Changing a nanobody against a Thalassotalea acyl-CoA thioesterase

The target was an acyl-CoA thioesterase, or possibly one domain of it, from an unclassified Thalassotalea.

Target sequence: MTNTTQPLKDKDKDSYRYFFPITTRWMDNDMFGHVNNVNYYSFFDTVINQFLIEYAGFEPNNSQQIGFIVSSQCQYFHSLCYPEKLIGAVRVNRIGNSSVQYGVAIFKEHSNCAAATGQLTHVFVNRTTQTPESINEQMRAAMQRAMTNKDVYGE

Starting binder, a 120-residue nanobody: QVQLQESGGGLVQPGGSLRLSCAASGSTGRLVLSGWYRQDPGKGRELVALIYSDGSTYYAGSVKGRFTISRDNAKNTVYLEMSSLKPEDTAVYYCNALYRDSSYRTSEFWGQGTQVTVSS

Folding the sequences together gives this model.
Amino acid sequence: MTNTTQPLKDKDKDSYRYFFPITTRWMDNDMFGHVNNVNYYSFFDTVINQFLIEYAGFEPNNSQQIGFIVSSQCQYFHSLCYPEKLIGAVRVNRIGNSSVQYGVAIFKEHSNCAAATGQLTHVFVNRTTQTPESINEQMRAAMQRAMTNKDVYGE
Amino acid sequence: QVQLQESGGGLVQPGGSLRLSCAASGSTGRLVLSGWYRQDPGKGRELVALIYSDGSTYYAGSVKGRFTISRDNAKNTVYLEMSSLKPEDTAVYYCNALYRDSSYRTSEFWGQGTQVTVSS
Repeated sequence: MTNTTQPLKDKDKDSYRYFFPITTRWMDNDMFGHVNNVNYYSFFDTVINQFLIEYAGFEPNNSQQIGFIVSSQCQYFHSLCYPEKLIGAVRVNRIGNSSVQYGVAIFKEHSNCAAATGQLTHVFVNRTTQTPESINEQMRAAMQRAMTNKDVYGE
Repeated sequence: QVQLQESGGGLVQPGGSLRLSCAASGSTGRLVLSGWYRQDPGKGRELVALIYSDGSTYYAGSVKGRFTISRDNAKNTVYLEMSSLKPEDTAVYYCNALYRDSSYRTSEFWGQGTQVTVSS
């Protein structure tokens, strides 16, 4: 059943679970008047961490499990620029024992089609030993709530 | 503002059955998912079951085959049918729901909890 519309599902607002406003800044634009590609990863990282803090019980200064980014990808479809109002979106694509892959996207405030999409993977480690360990129960439950229905999105 | 009201908890013997209900009122957005969590004294809340707006479900391994989550859209009520209950299922059970408004903002709501006690 999977078809060439897989990227279109990633661009659809309804394929994401959590949404956070993103305020662009004057300095986000490069000299050509468009948001520099580097800033898209900043947007993605911010959205993922806002999800973890607000819904998954992550406390950046106190939590014993912390996530390290081990891979990231971004696809760009439409240019963005200051002072556009944006919305960042996140879902969880897959949860492993110590790892989680997020799907992320950036939308103009009133658009239903993403300007950019990305995939980022965290590996969770013990803050003290810095070794990977199983994602704790509270955080795993929040990630499960953020998962898309696999039956809807298939292979 | 959504309010979730749990009911159906109580005392039951091992091997028995209970049906929990979670009625939602004050809905102002589109339901994304509903779920049941439980909490043992001194521990965090554990996910028990989820039901998504399309009807698909998820169950924690410890309850698969014994618990069934369902939803009655006409009554805005989510059910957890629990069978073959064990002392380990004793906990306060909480209903949870996620809603999305027309601005795509996600809101999370919790009930106040209902006690389930499985006496040995």

The site joined two main stretches of the target, K13 to F19 and A141 to N149, with Y55 nearby. Numbering is sequential along each chain and follows no antibody scheme. All structures and outcomes here were computed, not measured. In each round a script changed the template, meaning the best design so far.

Round 1 made S103D and E108P in CDR3. Binder S103 only grazed target I87, while E108 lay against target Y55 and formed a salt bridge with R145. With these changes, the binder's predicted hold loosened. No reliable pose emerged. Proline may have distorted the backbone, but neither change was tested alone.

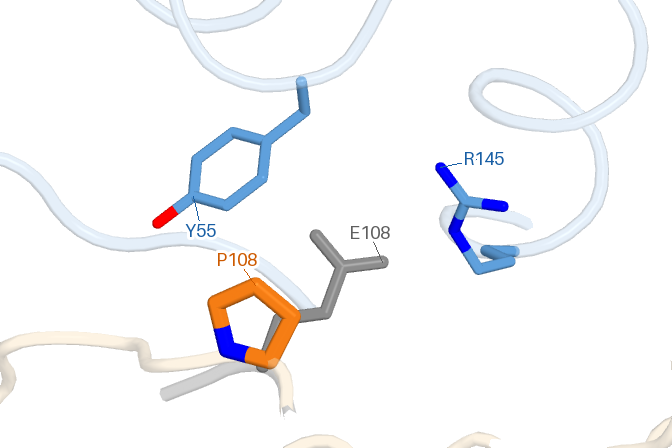
E108P beside target Y55 and R145, with the old side chain gray, the new one orange and target residues blue. Here and below, any dashes link polar atoms that lie close in one sampled model; the text goes by what most predictions agree on, which may be fewer bonds.

Round 2 made Y104I in CDR3, where the tyrosine rested on target K13 and F19 and hydrogen-bonded to D14. Engineered into the template, it loosened modelled binding. The variant could not be placed with confidence, but isoleucine has neither a flat ring nor a hydroxyl, and either loss could have mattered.

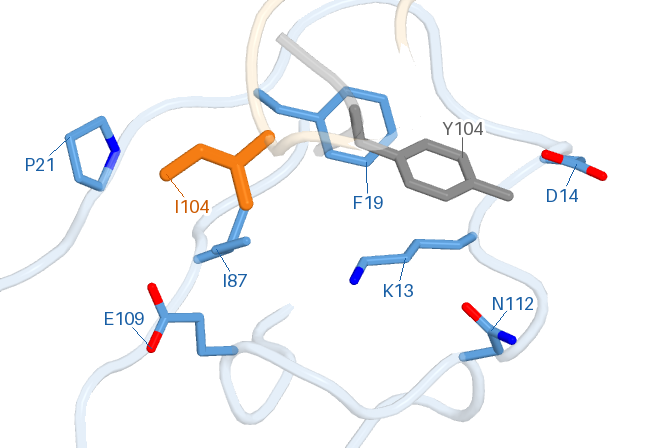
Y104I laid onto the earlier pose, near target K13, D14 and F19.

Round 3 made R100K in CDR3. The arginine paired with target D14, hydrogen-bonded to the Y16 backbone and leaned on F19. The variant probably bound less strongly, by prediction, and its pose was uncertain. Since lysine is also positive, charge alone seemed insufficient here.

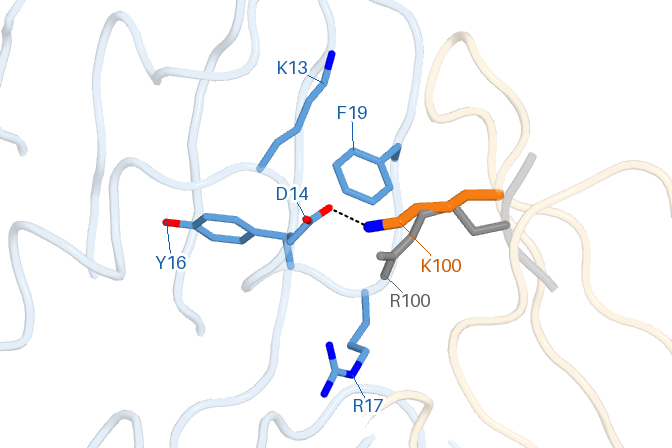
R100K near target D14, Y16 and F19.

Round 4 made E108L, replacing the glutamate that met target Y55 and R145. The variant's affinity was estimated to be higher than the template's, and it became the new template. Leucine kept the Y55 contact without the salt bridge. Binder L47 and L50 gained contacts with target A141 and Q144, and binder T106 a hydrogen bond to Y55, though binder Y37 stopped packing against R145. A nonpolar side chain may have suited the neighboring aromatic ring better.

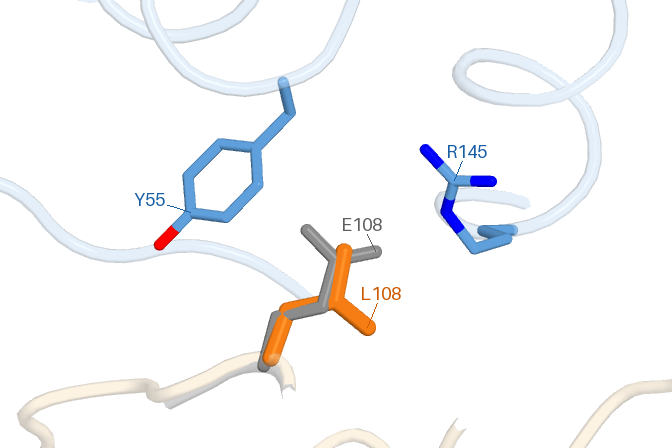
E108L near target Y55 and R145.

Round 5 combined D54K in CDR2 with R100Y. In this template D54 had no stable contact, while R100 touched target F19 and bonded to the Y16 backbone. Judged against the template, the variant's computed hold was looser. With no dependable pose and both changes made together, the cause remained open.

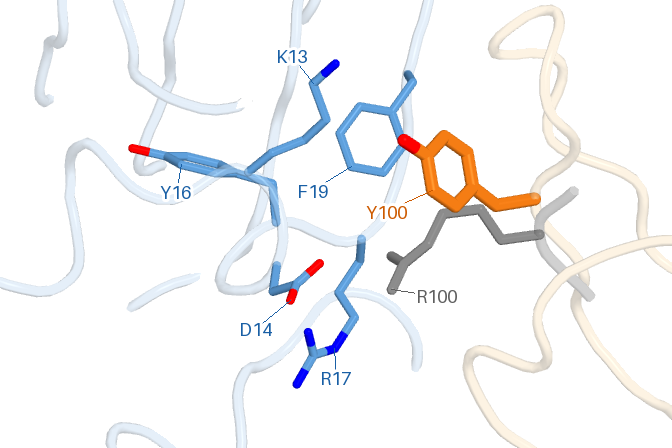
R100Y near target Y16, R17 and F19.

Round 6 made L98D in CDR3, where leucine sat against target Y18. The change was expected to improve binding greatly and was carried forward. Aspartate hydrogen-bonded to Y18 and formed a salt bridge with target R145. Binder Y52, D54 and N96 gained hydrogen bonds to target Q144, N149 and R145, respectively, while binder R100 and T106 lost bonds to Y16 and Y55. The likely benefit was a well-placed negative partner for R145, which had lost its earlier one with E108L.

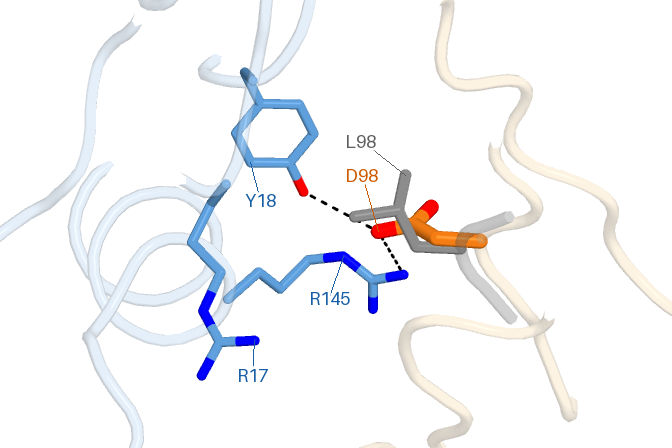
L98D near target R17, Y18 and R145.

Round 7 made T28S at a CDR1 position with no lasting target contact. With T28S, the predicted hold was essentially unchanged, and the template stayed. Serine made no steady contact either, as might be expected of a conservative swap outside the interface.

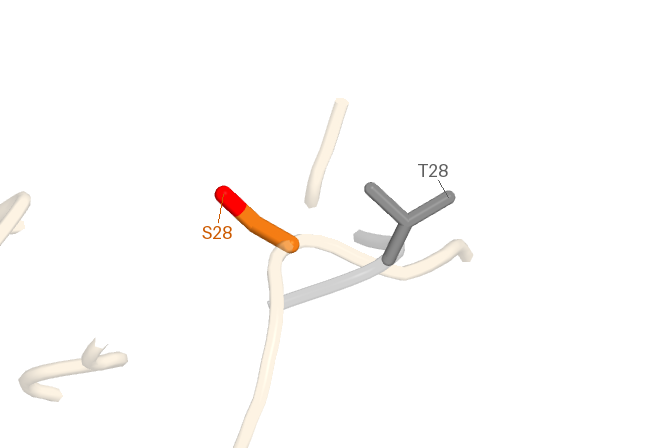
T28S, with no target residue close enough to draw.

Round 8 made D54N, at an aspartate that now touched and hydrogen-bonded to target N149. Introduced into the template, it sharply loosened predicted binding. Asparagine merely brushed target V152, although binder R100 regained its bond to the Y16 backbone. The neutral amide apparently could not stand in for the carboxylate, despite its similar size.

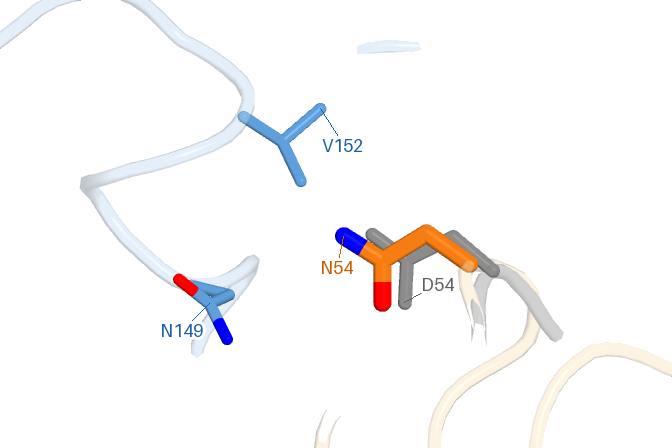
D54N near target N149 and V152.

Round 9 made D54G, removing the same side chain from beside target N149. In the model, this variant probably bound less strongly. Glycine had no stable contact, and binder D98 and T106 lost bonds to target Y18 and Y55. Binder V32 reached target R17, while R100 regained its Y16 bond but approached the like charge of R17. Losing N149 could explain both replacements, though not why asparagine fared worse.

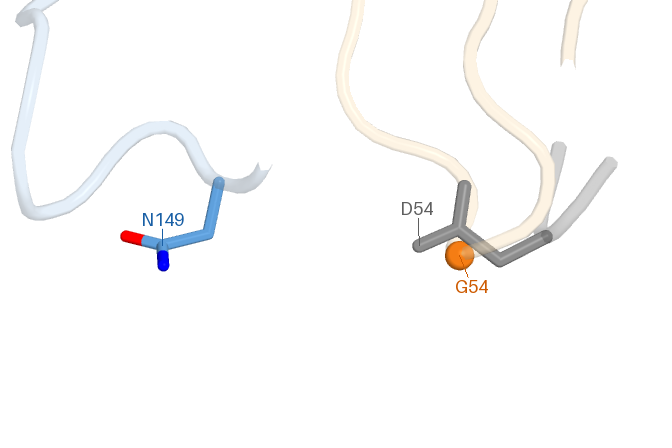
D54G near target N149.

Round 10 made Y58Q in CDR2, where the ring lay on target Q144. Affinity was estimated to be far lower than the template's. Glutamine only skimmed target M147 and T148. Binder Y52 traded a bond to Q144 for one to the M147 backbone, L50 left Q144, and Y37 lost its bond to target R145. The ring may have helped seat this whole face on the target helix.

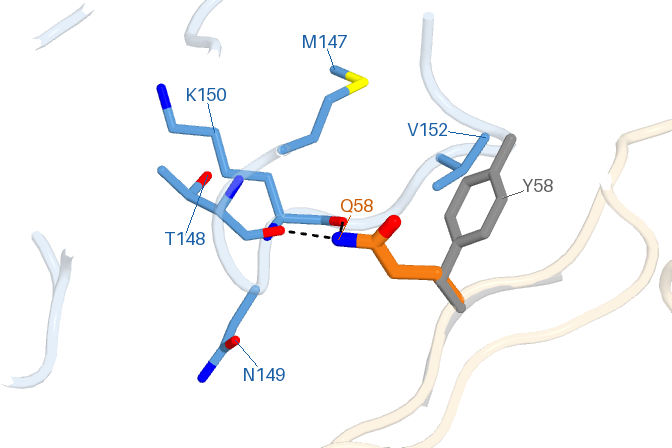
Y58Q, with the old binder laid onto the new pose, near target M147, T148 and N149.

Round 11 made Y52F in CDR2. The tyrosine touched target R17 and hydrogen-bonded to the backbone and side chain of Q144. Compared with the template, the variant's modelled hold was much looser. Phenylalanine kept R17 but lost the bonds. Binder L47 and L50 also lost contacts with target A141 and Q144, and Y104 its bond to D14. Only a hydroxyl had been removed, suggesting that it anchored the surrounding interface.

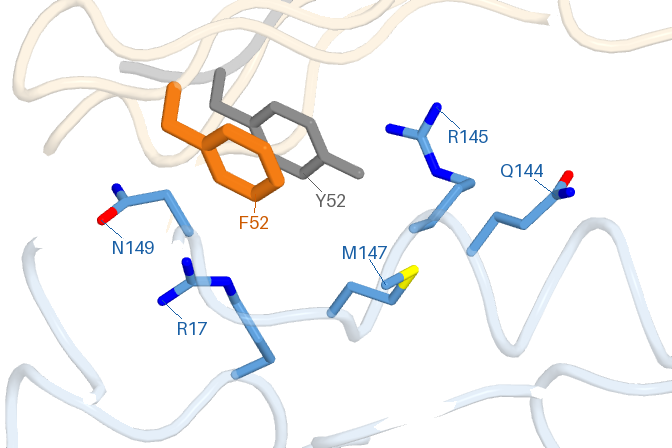
Y52F near target R17, Q144 and R145.

Round 12 made N96W in CDR3, where asparagine hydrogen-bonded to target R145. The change was expected to weaken binding severely. No trustworthy pose resulted, but the bulky indole plausibly crowded the polar partners around R145.

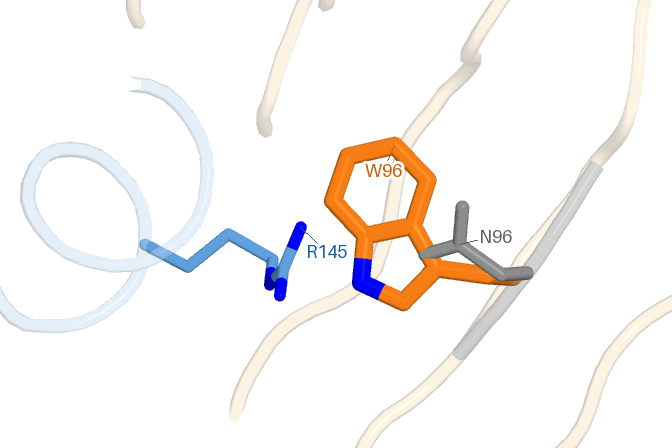
N96W near target R145.

Round 13 paired Y52F with Y104V. Binder Y52 engaged target R17 and Q144, and Y104 engaged K13, D14 and F19. With both changes, the predicted hold loosened greatly, and the binder's placement was unclear. Y52F had been very costly alone, so valine's share could not be told.

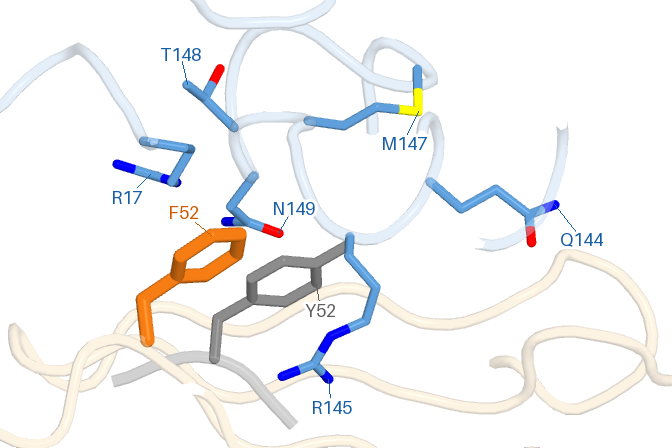
Y52F near target R17, Q144 and M147.

Round 14 combined S53E in CDR2 with R100W. S53 had no steady contact, while R100 lay on target F19 and, in this template, bonded to the R17 backbone. Engineered into the template, the pair tightened computed binding, and both were kept. Tryptophan retained the backbone bond and spread across target D14, Y16, R17 and F19, whereas E53 found no regular partner. Binder Y52 shifted its packing from target R17 to N149, and D54 and D98 lost bonds to N149 and Y18. The indole's broad surface was the likelier source of the gain, though no variant isolated it.

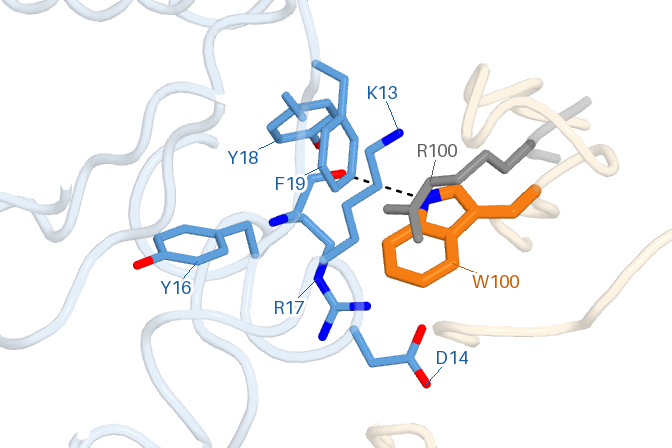
R100W near target D14, Y16, R17 and F19.

Round 15 made Y58L and L108E. Y58 rested on target Q144, and L108 by now only grazed R145. The variant probably bound less strongly, according to the prediction. L58 still met Q144 and E108 restored the salt bridge to R145, but binder L47 and L50 lost contacts with target A141 and R145, and Y52 lost a bond to Q144. Either change could have been responsible, and an added salt bridge evidently guaranteed nothing.

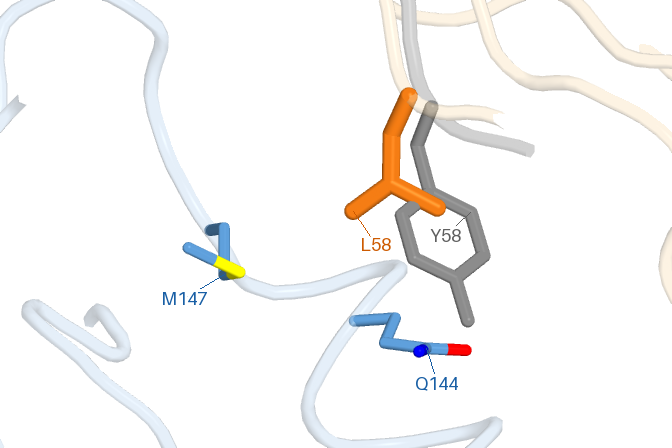
Y58L near target Q144 and M147.

Round 16 made V32Q in CDR1 and S56H in CDR2. V32 lightly touched target R17, and S56 sat against N149. Affinity was estimated to be close to that of the template, which was retained. The new residues made the same contacts as the old, although binder Y52 came off N149, so both positions appeared tolerant.

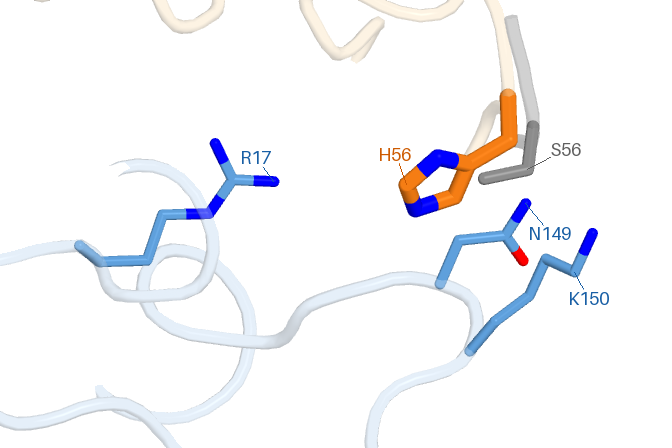
S56H near target R17, N149 and K150.

Round 17 paired Y52F with L108F. Y52 bonded to target Q144 and touched N149, while L108 scarcely reached R145. Judged against the template, the variant's predicted hold was far looser. F52 settled on target M147, and F108 on Y18 and Y55. The missing hydroxyl was again the likely cause, leaving the effect of L108F unknown.

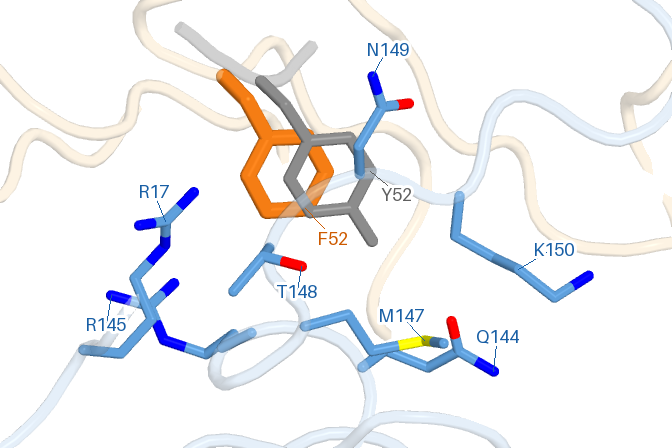
Y52F near target Q144, M147 and N149.

The best design carried S53E, L98D, R100W and E108L. It was predicted to bind far better than the starting nanobody, with a confidently modelled interface.

Final sequence: QVQLQESGGGLVQPGGSLRLSCAASGSTGRLVLSGWYRQDPGKGRELVALIYEDGSTYYAGSVKGRFTISRDNAKNTVYLEMSSLKPEDTAVYYCNADYWDSSYRTSLFWGQGTQVTVSS

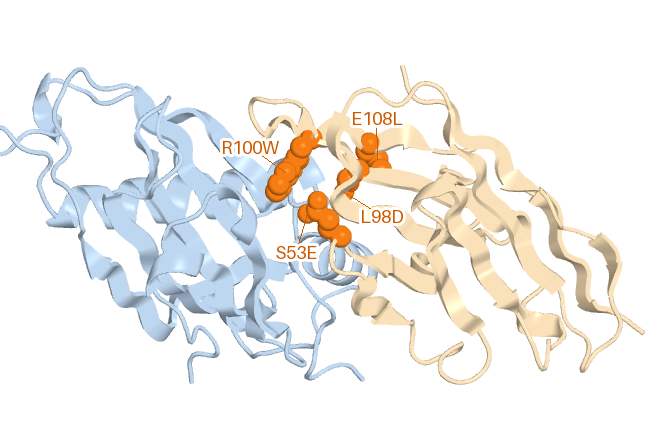
The final complex, with the target pale blue, the binder pale orange and the side chains changed by S53E, L98D, R100W and E108L as orange spheres.

The predictions favored a binder that surrounded target R145 with an aspartate at 98 and hydrogen bonds from N96 and Y37, backed by L33 and L50. Target Q144 called for tyrosines at binder positions 52 and 58, the first for its hydroxyl and the second apparently for its ring. The target's K13 to F19 stretch suited broad aromatics that could also hydrogen-bond, namely Y104 and W100, the latter tested only alongside E53. Leucine was preferred to glutamate at binder position 108, and aspartate to asparagine or glycine at 54, while 28, 32 and 56 tolerated the changes tried. The predictions argued against removing the hydroxyl at 52, adding bulk at 96, using lysine at 100, or exchanging the rings at 58 and 104 for smaller side chains.